A binder for this site on a short chain dehydrogenase from Hypocreomycetidae faces two chemical demands. A β-strand offers backbone groups that need hydrogen-bond partners, while the helices on either side present greasy side chains, fringed with charges, that need covering. All structures and binding changes here come from a predictive model, and none is measured at the bench.

The target sequence: MTPEPQQPSAGPPRKGTPGLLSPSENDTFVDAFTGDLVHHDTYPEINPVTVSDCTAKSVLVTGASKGLGKAIAIGYAEAGASMIAVVARSDVSSTASAVLEAARNAGRPEPTVLALEMDVSSTPSVKAVAERLETEWGRLDILINNAGYMTPFKPLLEADDDDYMKTWDVNYWGTYRVIKAFLPLMLKGGDKTIVNMSSVAAHFMGRGGGAYHVSKFALIRFTEFVQDEYADQVSTEL

The starting 74-residue minibinder: MRRRRDDDDDEDLRRIRELARILARAIMRVMDDDDDDDELLDALAEAFRNNAGNPSGLRIFNIDLEELLRRFRR

A model of the two together, with the target as the first chain:
Amino acid sequence: MTPEPQQPSAGPPRKGTPGLLSPSENDTFVDAFTGDLVHHDTYPEINPVTVSDCTAKSVLVTGASKGLGKAIAIGYAEAGASMIAVVARSDVSSTASAVLEAARNAGRPEPTVLALEMDVSSTPSVKAVAERLETEWGRLDILINNAGYMTPFKPLLEADDDDYMKTWDVNYWGTYRVIKAFLPLMLKGGDKTIVNMSSVAAHFMGRGGGAYHVSKFALIRFTEFVQDEYADQVSTEL
Amino acid sequence: MRRRRDDDDDEDLRRIRELARILARAIMRVMDDDDDDDELLDALAEAFRNNAGNPSGLRIFNIDLEELLRRFRR
């Protein structure tokens, strides 16, 4: 005689149900940027191959073995980046080959490519890669944090605790580890640009996505503090 | 508007659009989608401008692809 409340099914939020991030708040932000900004009559189609110049720039892309991370690394090769590091927990050799091929096909100088194993959930792994880049390049201009972890969305009482905690460990703490390890090199670089990507997985916001979305919002707040703390720091290189 | 009165402002806009171009092209490749990428490029560029700190200092951009693609694909 222990009645259990029926668990809600995973899925999109019900119409009118309050969420963690309301659709109108997100739509207002995107709508403000898509208004009358569509005048492209004064320039050609913008293409990294033909109009971008990343010459002399160094770029690190995490989660680069496939998908969006691989595509970003290819994009920097087509734009002429001089030094490209592609890292992932799994094999990145196909990405390294694709990066070299993309630079060649775009008529760009061949980049120096570092293809390294890096596990963002491991502090020693991240530090070893940072030491390698410090030794070989001495600086880092652009950091693309694309590594991520997502499990199927489940309502709280059906969520697996280990999956919930791993989502936090990879998405929040993983990005924390990478930013902290590479920030000294980035403060010596020119662009000093960090981009944190969300997942491109096919499933959408809805009931059961709490671990993913909470870890993402925590990361956003963390990076706001990091940016404020180091926004004006002048390079101290000798 | 004449926004090229300051060389630093022009260079910063160029960097922002360059980052937006690379990300937009990468996203379109993954999506295997022939939608007009000019709207995605403009949205990314504006988000980067509004999220920018000191142009010569550290800048951290947080890109929510789920929200962006939902808007783009509706």

The binder pairs its own strand with the target's, from K192 to S198, and lays its first helix across the target's A71, I72 and G75. A script picks the replacements, always made on the current lead, the best design so far. Replaced residues belong to the binder, and the partners they touch belong to the target.

The first candidate combines D42Y and A47V in the second helix with R71A in the third. D42 rests on L37, A47 on F29 and R71 on V30. Predicted binding is about unchanged. The binder shifts, and none of the new side chains finds a steady partner, so the original contacts look dispensable.

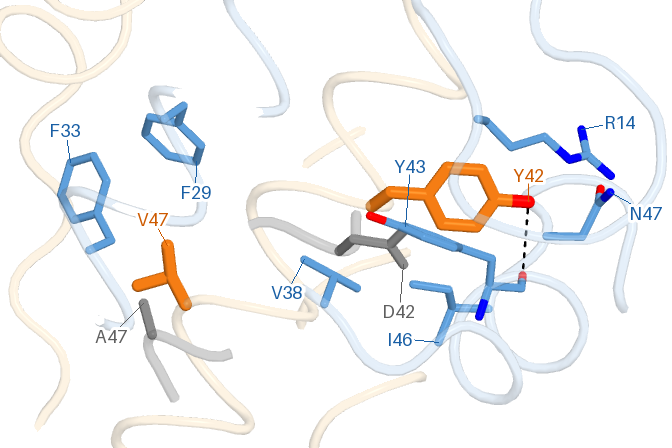
D42Y and A47V with target F29, F33 and Y43, showing old side chains in gray, new ones in orange and target residues in blue. These views use one predicted model apiece and draw its polar contacts as dashes; a bond that most other predictions lack is treated as absent in the text.

N50Q lengthens a second-helix amide that has no steady contact. The model finds this candidate about as likely to bind as the current lead. The pose moves, but Q50 also stays unengaged, which probably leaves the extra methylene little to do.

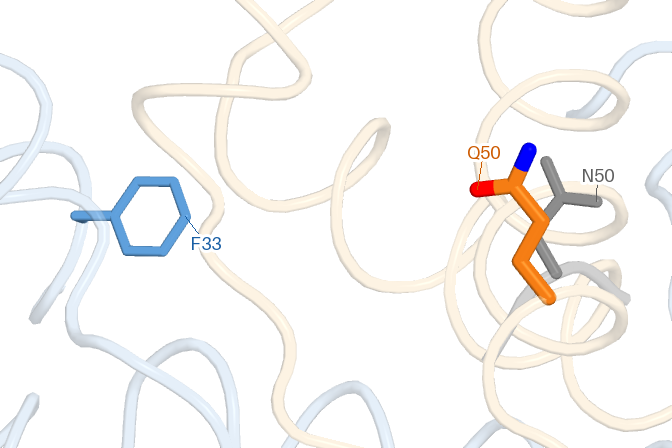
N50Q with target F33.

E67D shortens a third-helix acid that hydrogen-bonds to N26. In silico, the two designs perform alike. D67 loses the bond as the pose shifts, suggesting that this polar contact adds little over hydration by water.

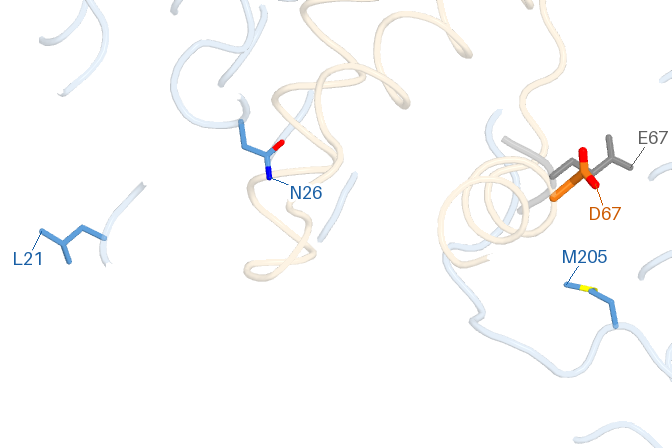
E67D with target L21, N26 and M205.

Next come G53P and R74M, at loop positions without steady contacts, together with I63M in the strand. I63 makes backbone bonds to N196 and S198 and leans on M197. The combination is computed to be unfavorable. M63 preserves those interactions and the loop residues remain free, but nearby binder L65 loses its hold on M197 and S198. Methionine favors a strand less than isoleucine does, and proline restricts a loop, so either could be responsible.

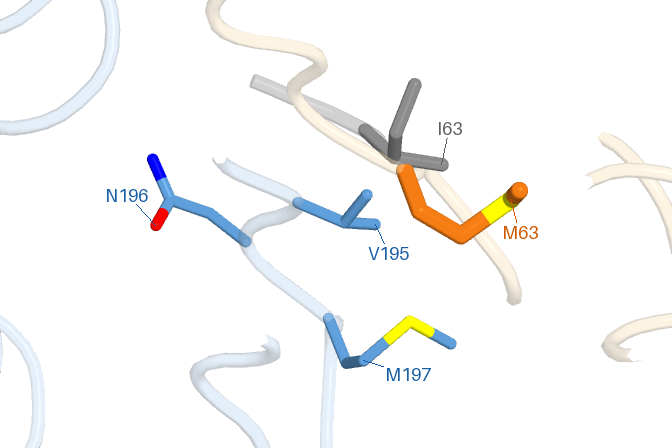
I63M with target V195, N196 and M197.

Another candidate carries A26V, D38N and L65F. A26, in the first helix, sits against A71 and I72, while D38 in the second has no stable partner. L65, in the third, touches M197 and V200 and hydrogen-bonds through backbone with S198. This design is far less likely to bind, by the model, which cannot place it reliably. Enlarging side chains at packed positions may cause crowding, though this candidate cannot show where.

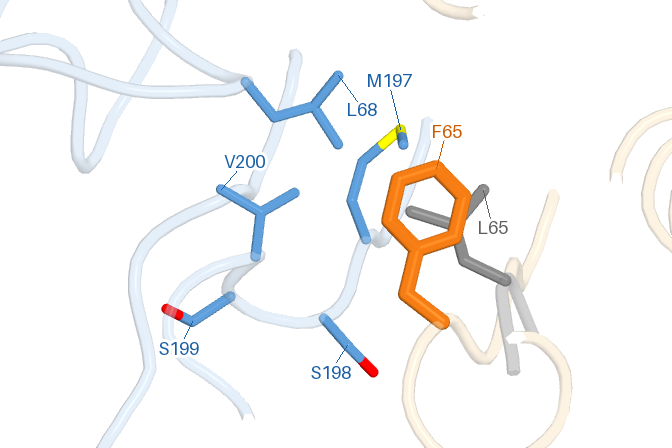
L65F with target L68, M197, S198 and V200.

A26V is then tried alone, on the alanine facing A71 and I72. It underperforms badly in silico, again without a trustworthy pose. This replacement is therefore enough to reproduce the collapse, leaving D38N and L65F unjudged. The helices probably approach too closely here to admit a branched valine.

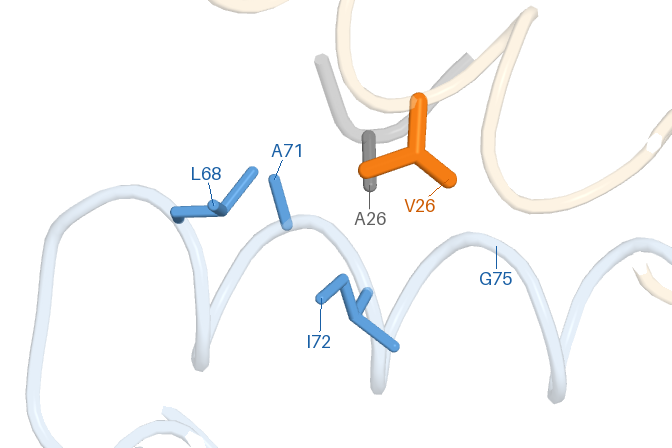
A26V with target L68, A71, I72 and G75.

D42E extends the second-helix aspartate that lies on L37. The change is computed to be neutral. In the shifted pose E42 has no lasting contact, just as tyrosine had none, so this position seems peripheral.

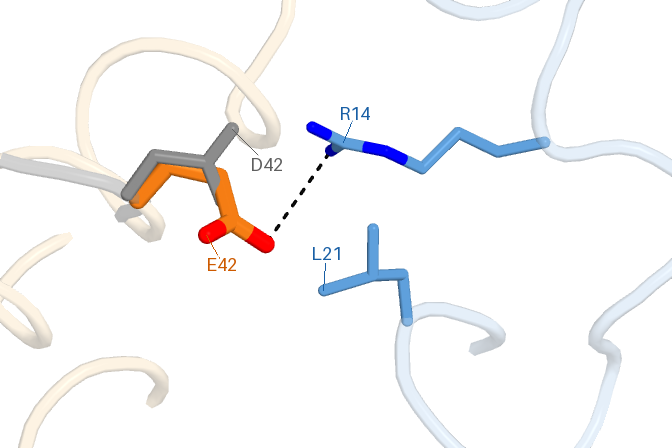
D42E with target R14 and L21, with the old binder overlaid on the new pose.

In the same helix, E46F puts an aromatic ring in place of a glutamate that touches F33. Predicted binding stays level. F46 settles against neither F33 nor anything else, and a hydrophobic group presumably earns little unless the fold holds it against a partner.

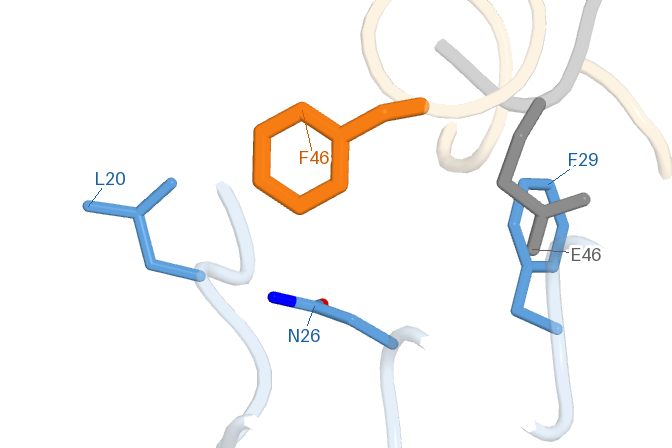
E46F with target L20, N26 and F29, with the old binder overlaid on the new pose.

N54K changes a loop asparagine that only grazes A231 and D232. The candidate ties with the current lead in silico. K54 reaches Q227, and the shifted binder gains some packing while losing other contacts, which may cancel out. The starting design remains the current lead.

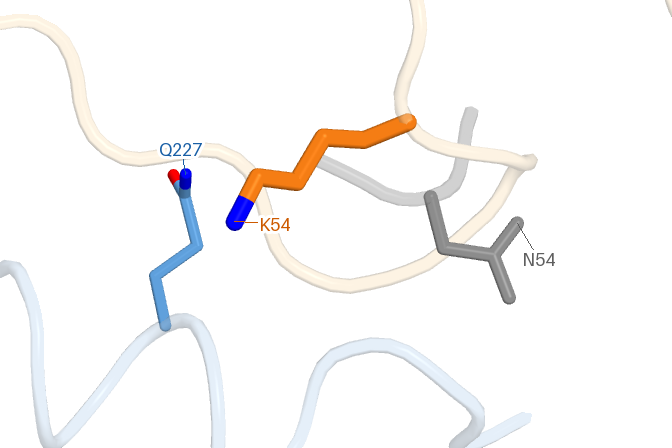
N54K with target Q227, with the old binder overlaid on the new pose.

E18N replaces a first-helix glutamate lying against S52 and C54. This design is predicted to bind more tightly and becomes the current lead. N18 keeps only the C54 contact as the pose adjusts, so added packing is not the explanation. Removing a negative charge near the target's D53 may help, as may a shorter, neutral group against this loop.

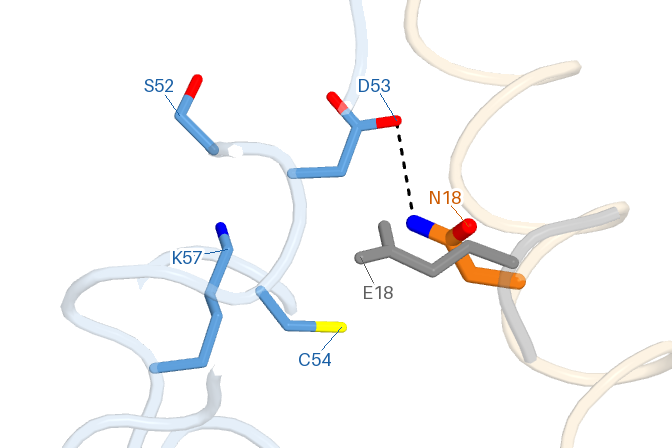
E18N with target S52, D53, C54 and K57.

The following candidate brings M31F, S56R and I60F. M31, in the first helix, touches F33, and loop residue S56 brushes K192, Q233 and V234. I60, in the strand, nestles among I194, T223, V226 and Q227, with a backbone hydrogen bond to the last. The set is computed to be favorable, and all three are carried forward.

F31 now lies on V200. R56 runs along V234, S235 and L238, forming backbone hydrogen bonds with S235, while F60 keeps the isoleucine's partners and also reaches I179. Binder R15 gains a salt bridge to D191 as well. Fuller hydrophobic packing and a secured target tail are both plausible reasons, but no single replacement can take the credit.

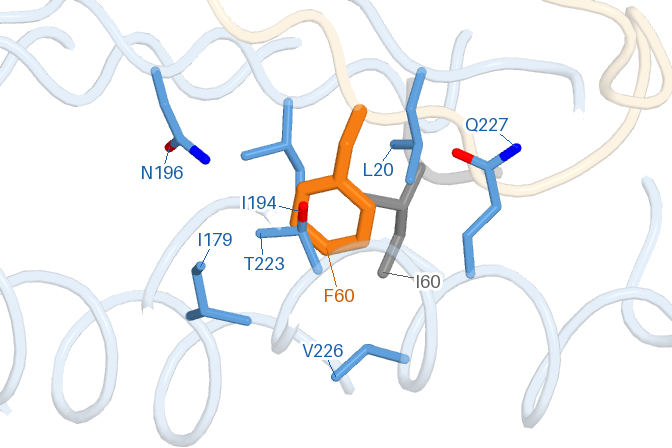
I60F with target I179, I194, T223, V226 and Q227.

L41V trims a second-helix leucine that rests on Y43 and I46. The result is more likely to bind, by the model, and takes over as the current lead. V41 has no steady partner. In the new pose binder I22 gains S52, while binder R25 loses P48 and its salt bridge to E78. The contacts do not clearly explain the gain, though the binder may simply seat better.

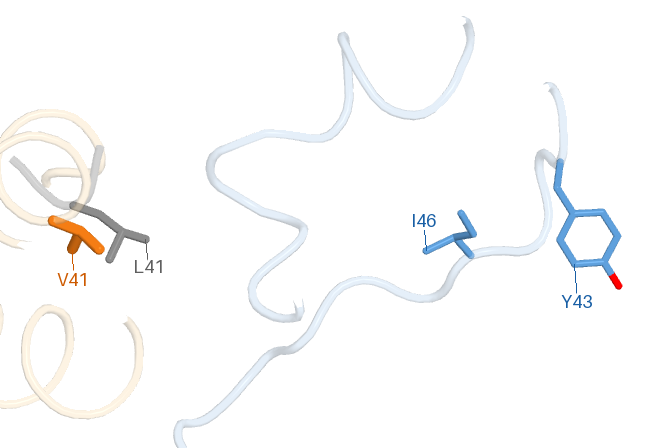
L41V with target Y43 and I46.

D6E lengthens an acid at the start of the first helix that makes no regular contact. The model sees essentially no difference. E6 is likewise unengaged, as suits a swap that preserves charge away from the target.

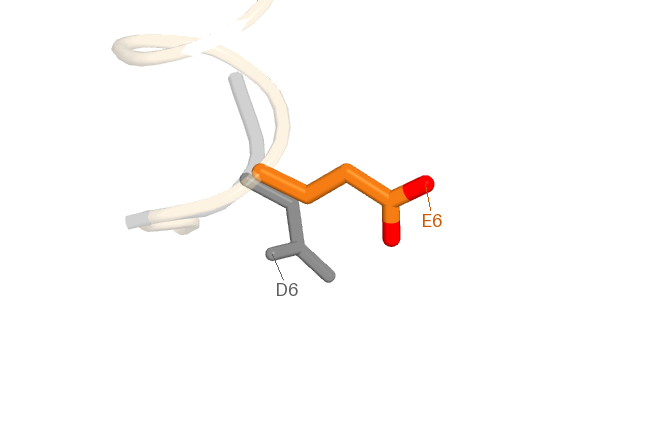
D6E, with the old binder overlaid on the new pose and no target residue near enough to draw.

R5Y, R15H and L58I are tested together. R5, in a loop, has no steady partner. R15, in the first helix, salt-bridges to D191 and hydrogen-bonds to its backbone, despite the like charge of nearby K57. Loop residue L58 sits among L183, I194 and V226.

Binding is predicted to be much weaker. Y5 stays free, H15 only skims D191, and I58 trades V226 for L187 and K192. The binder also loses its contacts with L238 through D8 and E11, and with Q227 through N51. A short, mostly neutral histidine is a poor stand-in for arginine, and isoleucine's branching may misfit the pocket, but these effects cannot be separated.

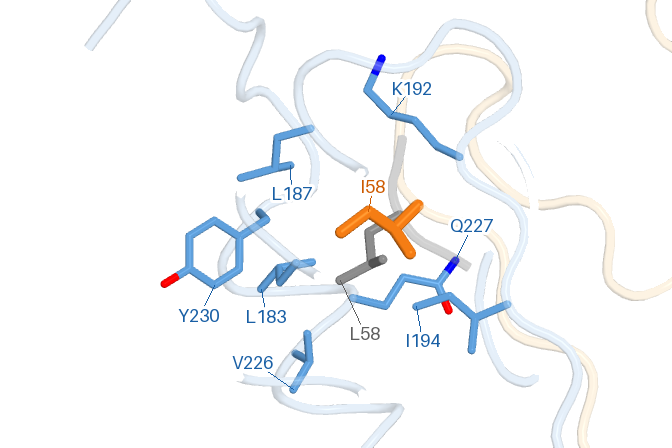
L58I with target L183, L187, K192, I194 and V226.

D12E, A52L and E66R make up another candidate. D12, in the first helix, and A52, in a loop, lightly touch L238 and Q227 respectively, while E66 in the third helix lies on A202 and M205. This combination underperforms the current lead in silico. E12 loses its contact, L52 still only skims Q227, and R66 adds H203. Binder D64, however, loses its salt bridge to K216. The charge reversal at 66 might disturb that pairing, although it is never tested alone.

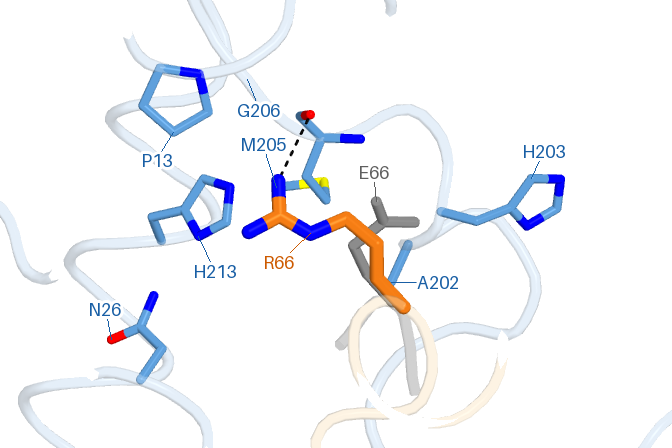
E66R with target A202, H203 and M205.

The best design overall carries E18N, M31F, L41V, S56R and I60F. It far outperforms the start in silico, and its modelled interface is confident.

Its sequence: MRRRRDDDDDEDLRRIRNLARILARAIMRVFDDDDDDDELVDALAEAFRNNAGNPRGLRFFNIDLEELLRRFRR

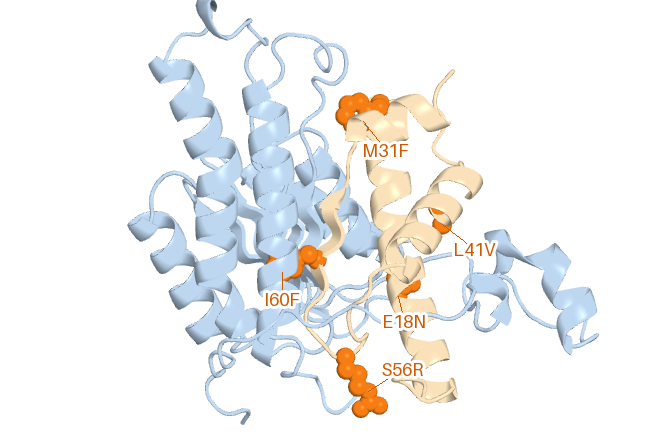
The final complex, with the target in pale blue, the binder in pale orange and side chains that differ from the start as orange spheres.

The predictions favor a binder whose strand, positions 59 to 63, pairs with the target backbone from K192 to S198. Hydrophobic side chains surround it, with binder L58 and F60 against the target's I194 and V226, and binder F31 and L65 on V200. The first helix covers the target's A71 to A79 with binder I22, L23 and a small residue at 26, where valine is the clearest thing to avoid.

At the rim, the model prefers neutral asparagine to glutamate at binder position 18. The best design also pairs binder R15, R29 and D64 with the target's D191, E78 and K216, and lays binder R56 along the tail, though none is tested individually. Combinations that disrupt the D191 or K216 salt bridge fare worse. The second helix's target contacts appear expendable, and valine is favored over leucine at its position 41.